Editing a nanobody against a STAS/SEC14 domain-containing protein

The surface in question, on a STAS/SEC14 domain-containing protein from Marixanthomonas, is mostly helical, with a short stretch of strand and a little loop. It mixes aromatic and aliphatic side chains with polar and charged ones.

The target, possibly one domain of the full protein, is: MLSPEPILVELEFGTLEIHENCVISTINEGILFDKEERKKMYEVFEKYFEGKPFIYISNRKNDYTVNPTSYLQEDHFSNHLVGMAVLCYSQSSYDNALFEKQFYKRAFNVFYTVEACKLWAKEILHNKN

The binder starts as this 122-residue nanobody: QVQLQESGGGLVQAGGSLRLSCAASGTDFSLVNPGWYRQAPGKERELVAGISRYGYAAYADSVKGRFTISRDNAKNTVYLQMNSLKPEDTAVYYCAVKVRDESNPGTVTEYWGQGTQVTVSS

Computed backbone of the complex, before any changes:
């Protein structure tokens, strides 16, 4: 019963790809990703992952700004989000993600390929069991 | 190789001020994102403030408006100016950096100072 294609959810500020154990976001260029955007995204997470542990993968393909203080309130929105992977395409994006990591309370890692993100997600979800 | 040394802690009355310093060696400080953390007895270590290599600063809600993080790249030093101190600010304060791990892409190595005690009396 496994579908090879993800469920696609369009939001005003980006697109979410819903997979069995993870969700991949691609946020539109020029967006300021702050508390309101995060709240709307997490409402989708709760719809598709209620009762199941999952990993959020942030695909930084487009240039947008994240306000990292929004991470300090993450527990308010979802208890089943195990951790976050950031998929980067440049050194500057990687460095910005390392700054964001300081504000995130759960597992957080930064990678240059989607395959590495998914492999890490499997490892983290297995240990959470 | 990366070493962090905190200083500037001490005993202060509520409402007072302290300035913490963290001197770094073994890395080009202009390439890192230092942060200040604190740990009160019986509590988990929590982030207080961070400053990016580009100078962007962000603060925990509990200290916003009272604490200021700054950096002096020429001295390889990050500072935490703490004003309007409260007894709830009593903790050991740690300086930390997270450096890209050259041997394991996609990971970081964390370096921590030894900590400096801040005690705020009522």
């Amino acid at each position: 019963m496994l579908s090879p294609e993800p469920i696609l959810v369009e939001l005003e500020f980006g697109t979410l790809e819903i997979h069995e154990n993870c969700v991949i976001s691609t946020i539109n260029e020029g967006i300021l990703f702050d508390k309101e955007e995060r709240k709307k995204m997490y409402e989708v997470f709760e719809k598709y992952f209620e009762g199941k542990p999952f990993i959020y993968i942030s695909n930084r393909k487009n240039d947008y700004t994240v306000n990292p203080t929004s991470y300090l309130q993450e527990d308010h929105f979802s208890n089943h989000l195990v951790g976050m992977a950031v998929l980067c395409y440049s050194q500057s994006s990687y460095d910005n993600a390392l700054f964001e990591k300081q504000f995130y309370k759960r597992a957080f890692n930064v990678f240059y390929t989607v395959e590495a993100c998914k492999l890490w997600a499997k490892e983290i979800l297995h240990n959470k069991n | 190789q990366v070493q962090l040394q905190e200083s500037g802690g001490g005993l202060v009355q509520a409402g007072g001020s302290l300035r913490l310093s963290c001197a770094a060696s073994g890395t080009d400080f202009s390439l890192v994102n230092p942060g200040w953390y604190r740990q009160a007895p019986g509590k988990e270590r929590e982030l207080v403030a961070g400053i990016s290599r580009y100078g962007y600063a962000a603060y925990a809600d509990s200290v916003k408006g009272r604490f200021t993080i700054s950096r002096d790249n020429a001295k390889n030093t990050v500072y935490l100016q703490m004003n309007s101190l409260k007894p709830e600010d009593t903790a050991v304060y740690y300086c930390a950096v997270k450096v890209r791990d050259e041997s394991n892409p996609g990971t970081v190595t964390e370096y921590w100072g030894q900590g400096t005690q801040v005690t705020v009396s009522s």

All structures and binding changes here are computed predictions, not measurements. Residues are numbered sequentially along each chain, without an antibody numbering scheme. Each candidate is one edit to the parent sequence, meaning the best design so far. The starting nanobody has no reliably predicted position on the target.

The first candidate is Gly106→Phe in CDR3, and its predicted binding is weaker than that of the parent sequence. A large aromatic ring replaces the residue with the most backbone freedom. Neither version docks convincingly, so there are no contacts to explain the loss.

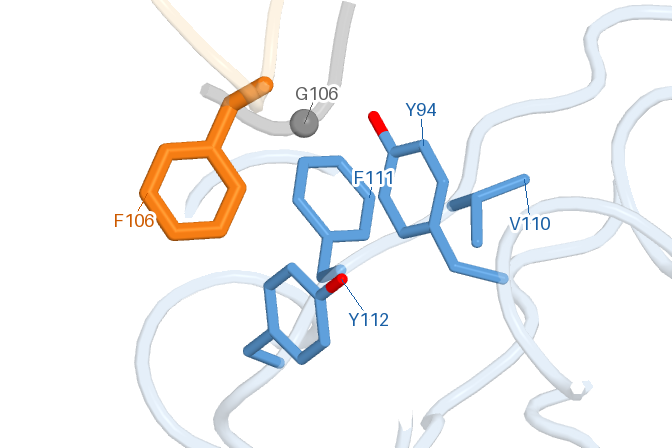
Gly106→Phe, with the old residue in gray, the new side chain in orange and target Tyr94, Val110, Phe111 and Tyr112 in blue. Throughout, dashed lines are the polar contacts of just the one model drawn; the discussion ignores those that don't recur across predictions.

According to the prediction, Thr107→Val, next along CDR3, makes the binder worse at holding the target. The edit keeps the branched shape and trades a hydroxyl for a methyl. The placement is uncertain before and after, so we cannot say what the hydroxyl contributes.

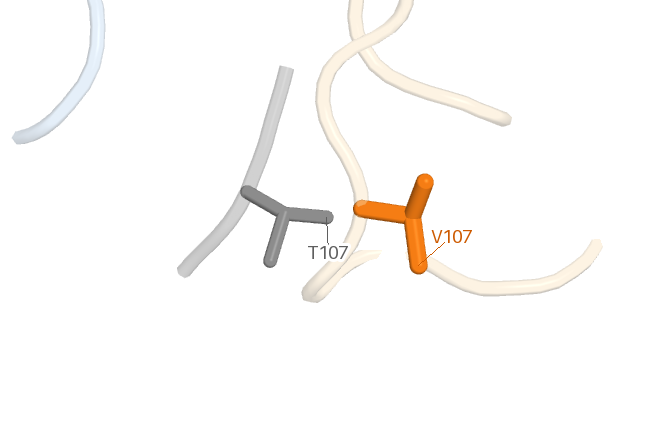
Thr107→Val, with the old binder laid onto the new pose and no target residue near enough to draw.

Gly106→Val probably impairs binding, going by the model. Valine is smaller than phenylalanine, but its branching restricts the backbone. That could matter in a loop, though there is no dependable complex in which to check it.

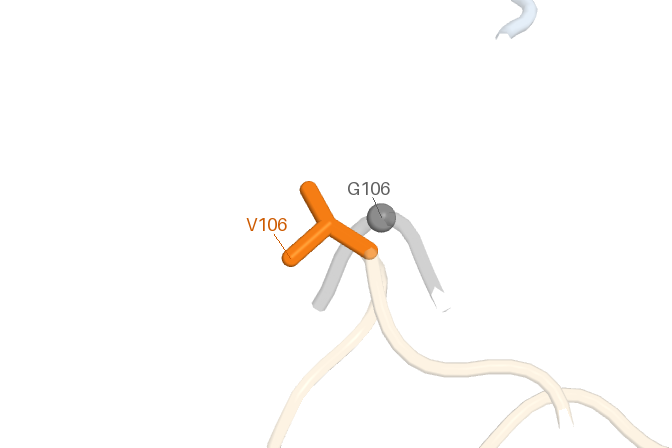
Gly106→Val, with the old binder superposed on the new pose and no target residue within drawing range.

Predicted binding with Gly106→Lys worsens. A long, flexible, positively charged side chain leaves the docking unresolved, as the hydrophobic ones do.

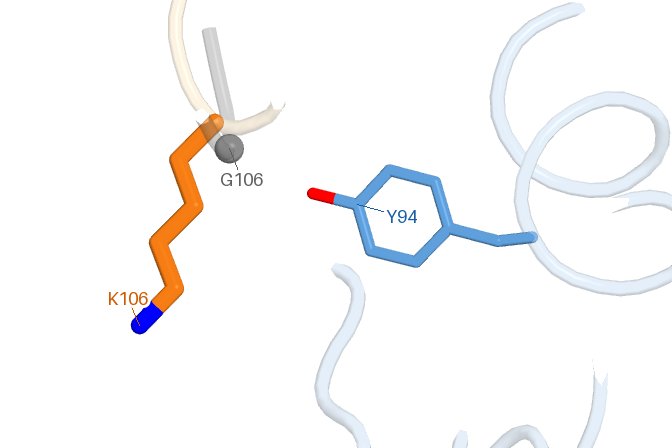
Gly106→Lys near target Tyr94, with the old binder laid onto the new pose.

For the Gly106→Gln candidate, computed binding is weaker than for the parent sequence, again without a trustworthy pose. Aromatic, branched, charged and neutral polar replacements all lose here, which suggests that the position needs glycine's small size or backbone freedom.

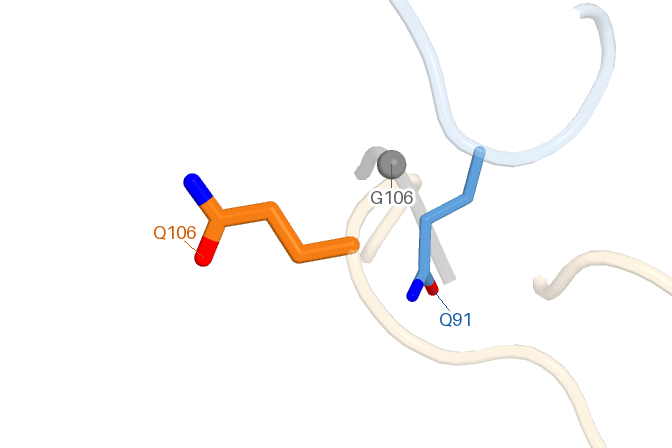
Gly106→Gln near target Gln91, with the old binder superposed on the new pose.

In the prediction, Ser52→Arg in CDR2 loosens the binder's hold on the target. A small hydroxyl side chain gives way to a long cationic one, but neither version is placed well enough to assign it a partner.

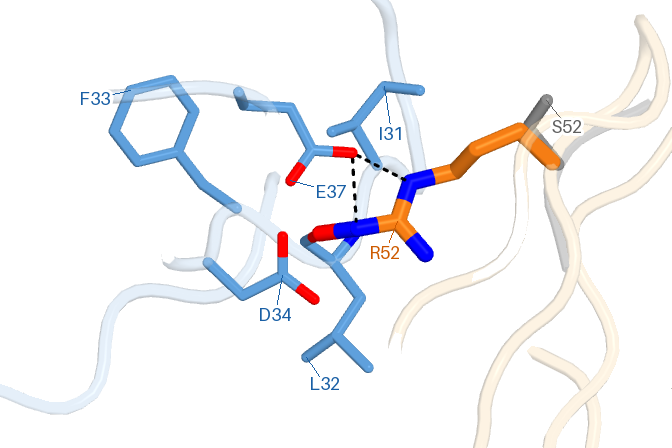
Ser52→Arg with target Ile31, Leu32, Phe33, Asp34 and Glu37, the old binder laid onto the new pose.

Arg100→Ile in CDR3 is expected to impair binding. It removes a positive charge and hydrogen-bond donors in favor of a shorter hydrophobic group. With the binding mode still unsettled, the cause remains open.

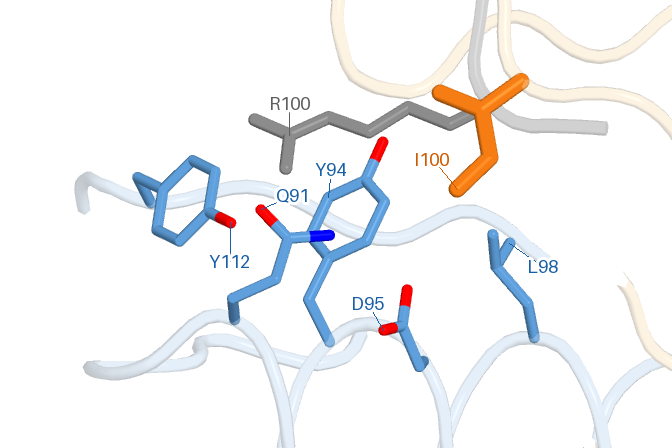
Arg100→Ile with target Gln91, Tyr94, Asp95, Leu98 and Tyr112.

Modelled binding with Ser52→Glu worsens, and no credible pose emerges. Since both charges lose at this position, the trouble may be extra bulk or charge of either sign. The parent sequence is still the starting nanobody.

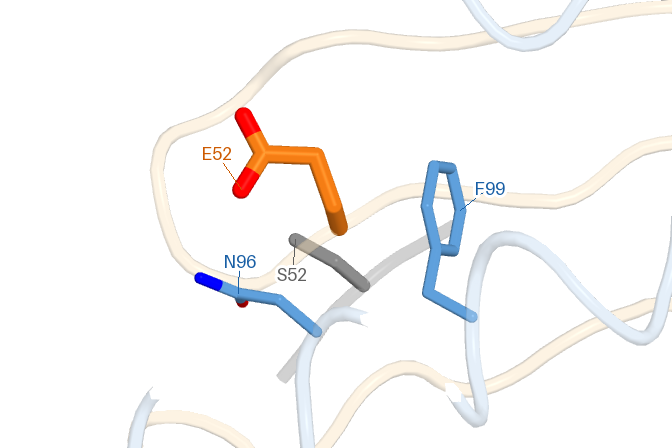
Ser52→Glu with target Asn96 and Phe99.

The next candidate, Lys98→Ser near the start of CDR3, is predicted to bind more strongly than the parent sequence. The nanobody now takes up a defined position, in which its Ser98 only grazes target Gln102. So light a contact hardly explains the gain, and the benefit more plausibly comes from removing lysine, whose length or charge may obstruct the approach to a helix that carries the target's own Lys101. Ser98 is carried forward.

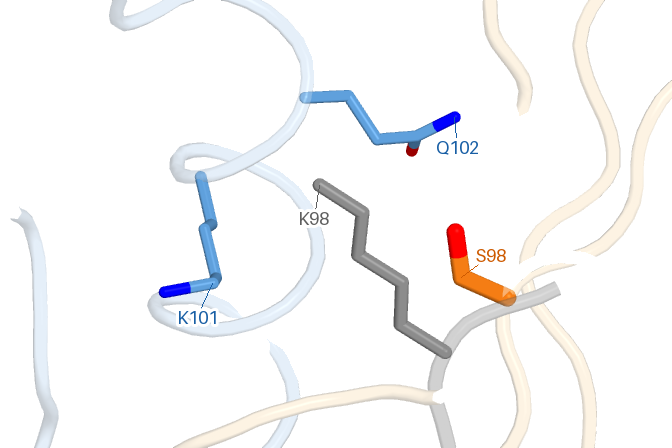
Lys98→Ser with target Lys101 and Gln102.

According to the prediction, Tyr56→Arg in CDR2 makes the binder better at holding the target. The tyrosine lies against target Pro68 and Phe99. Arginine gives up the proline contact, stays against Phe99 and adds a hydrogen bond to the backbone of target Val66. It seems to suit a spot where an aromatic ring adjoins an accessible loop backbone, since it can lie along the ring and donate a hydrogen bond from its tip. Arg56 joins the parent sequence.

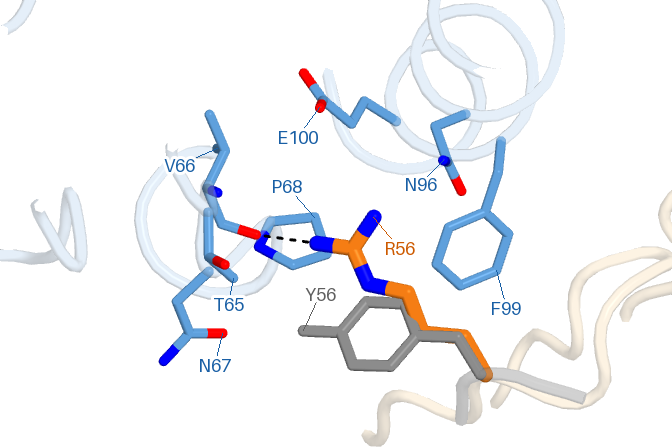
Tyr56→Arg with target residues including Val66, Pro68, Phe99 and Glu100.

Arg56→Met probably weakens binding, as modelled. Methionine is also long and flexible, but it loses the hydrogen bond to target Val66 and only brushes target Phe99. Taken with the tyrosine result, this suggests that hydrophobic length is insufficient and that arginine's guanidinium group matters.

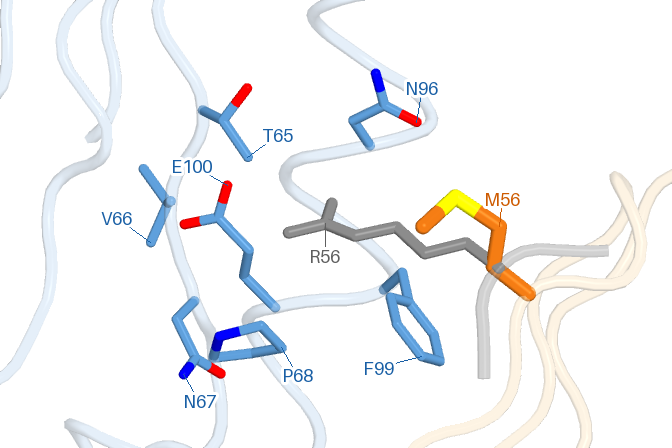
Arg56→Met with target residues including Val66, Pro68, Phe99 and Glu100.

Computed binding with Pro105→Ser in CDR3 worsens. The proline lightly touches target Tyr94 and Val110, whereas serine just reaches target Phe111. These marginal contacts explain little. Proline may instead help by holding the loop in shape, and it stays.

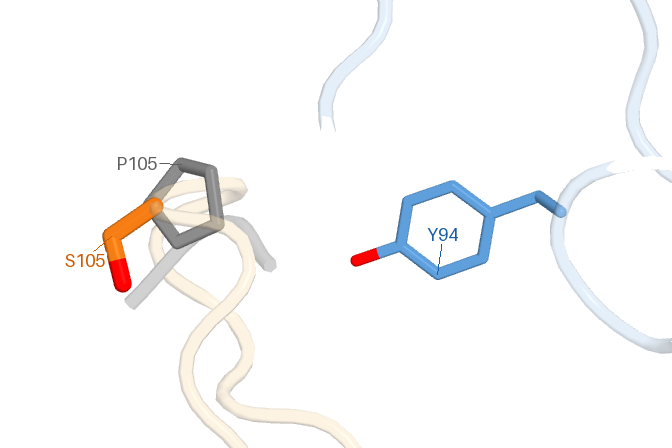
Pro105→Ser beside target Tyr94.

With Gly50→Glu in CDR2, the candidate's predicted binding is far weaker than that of the parent sequence. The glycine sits just within reach of target Phe99 and Phe103, and with glutamate the nanobody no longer has a reliable pose. A likely reason is that a carboxylate would have to shed its water and squeeze in against these nonpolar rings.

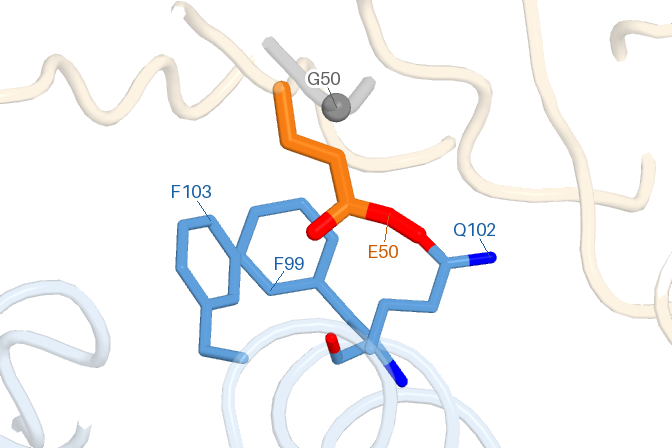
Gly50→Glu with target Phe99, Gln102 and Phe103.

By the prediction, Ala58→Gly in CDR2 leaves the binder no better or worse at holding the target. Alanine rests against target Pro68 and Phe103, while glycine makes only glancing contact with target Thr69, Phe99 and Phe103. The methyl group apparently adds little overall despite its place in the interface. The parent sequence keeps alanine.

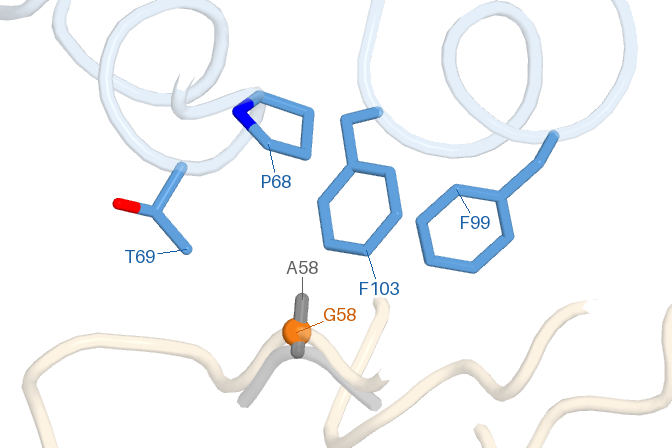
Ala58→Gly with target Pro68, Thr69, Phe99 and Phe103.

Gly50→Ser is expected to impair binding severely. Where glycine only skims target Phe99 and Phe103, serine presses against Phe99 and hydrogen-bonds to target Gln102, so the contacts alone would suggest a gain. Since both glutamate and little serine cost so much, the better inference is that a close fit here depends on having no side chain in the way.

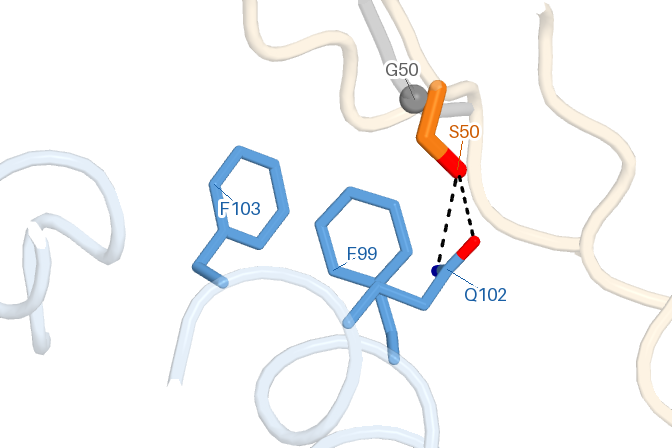
Gly50→Ser with target Phe99, Gln102 and Phe103.

Predicted binding with Asn33→Ile in CDR1 improves. Asparagine lies against target Phe99 and makes a hydrogen bond from its backbone to target Gln102. With isoleucine that bond is gone, but the packing spreads across target Leu98, Phe99 and Gln102, and the binder's framework Leu47 now meets Gln102 too. A branched hydrocarbon seems to match this largely nonpolar helix face well enough to outweigh the lost bond. Ile33 is kept.

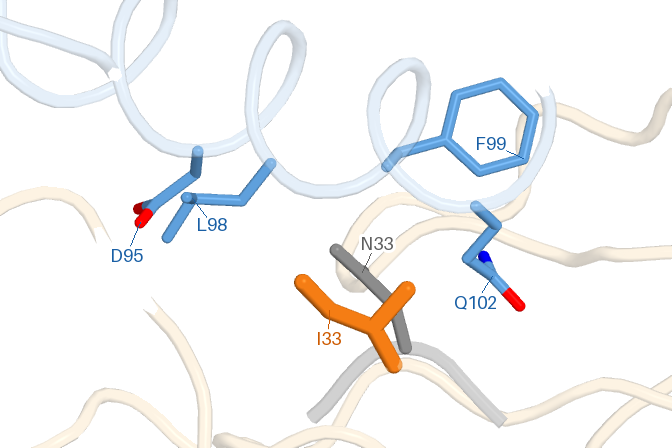
Asn33→Ile with target Asp95, Leu98, Phe99 and Gln102.

The Pro34→Ala candidate, also in CDR1, has modelled binding on par with that of the parent sequence. Proline scarcely reaches target Gln102, whereas alanine, which has the amide hydrogen that proline lacks, makes a backbone hydrogen bond to it. Lost rigidity may offset the new bond, and the edit is not carried forward.

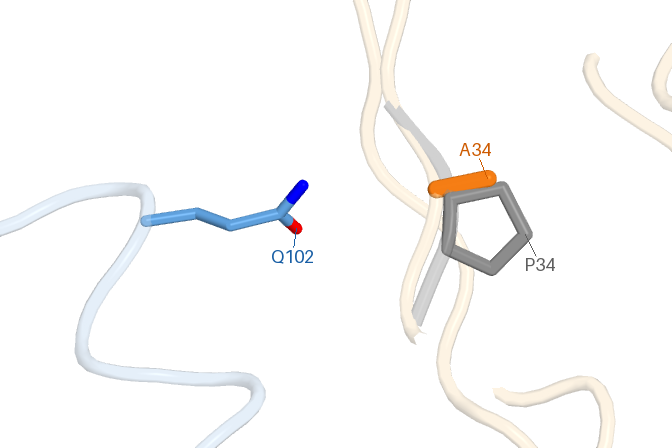
Pro34→Ala beside target Gln102.

The best design combines Lys98→Ser, Tyr56→Arg and Asn33→Ile. It is predicted to bind far better than the starting nanobody, although confidence in its interface is only moderate.

Its sequence is: QVQLQESGGGLVQAGGSLRLSCAASGTDFSLVIPGWYRQAPGKERELVAGISRYGRAAYADSVKGRFTISRDNAKNTVYLQMNSLKPEDTAVYYCAVSVRDESNPGTVTEYWGQGTQVTVSS

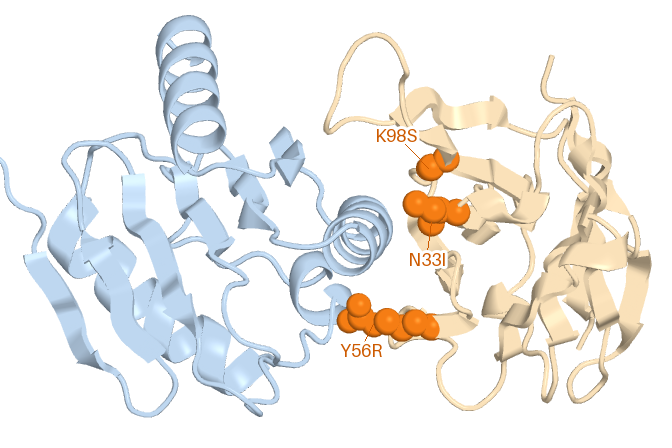
The whole final complex, with the target in pale blue, the binder in pale orange and the side chains that differ from the start as orange spheres.

What the predictions favor on this target is a close, nonpolar fit over the helix face bearing its Leu98, Phe99, Gln102 and Phe103. Binder Ile33, Ser52 and Arg56 gather around Phe99, while binder Leu47 and Ala58 cover Phe103. Of the residues tried, the preference is for a branched hydrophobe at binder position 33 and for arginine at 56, which in the final model both bonds to the backbone of target Val66 and forms a salt bridge with target Glu100. Small residues are favored at binder positions 50 and 98, and position 58 accepts alanine or glycine.

Around that center, binder Arg53 and Arg100 form salt bridges with target Asp95, and binder Tyr54 hydrogen-bonds to it. Binder Arg100 also lies against target Tyr94 and Leu98, and the backbone of binder Gly106 hydrogen-bonds to target Tyr94 and Val110. These contacts fit the early losses at positions 52, 100 and 106, though those edits were judged without a dependable pose. Binder Val108 rests on target Leu98 and Lys101, and framework Asp61 pairs with target Lys35, but like Leu47, Arg53 and Tyr54, neither is tested by an edit.

The predictions argue most strongly against replacing binder Gly50, and also against lysine at 98, large charged residues at 52, and the loss of Arg56, Arg100, Pro105 or Gly106. An extra hydrogen bond to target Gln102 brings no predicted gain from either position 34 or position 50, so on this helix face they favor a snug fit over added polar contacts.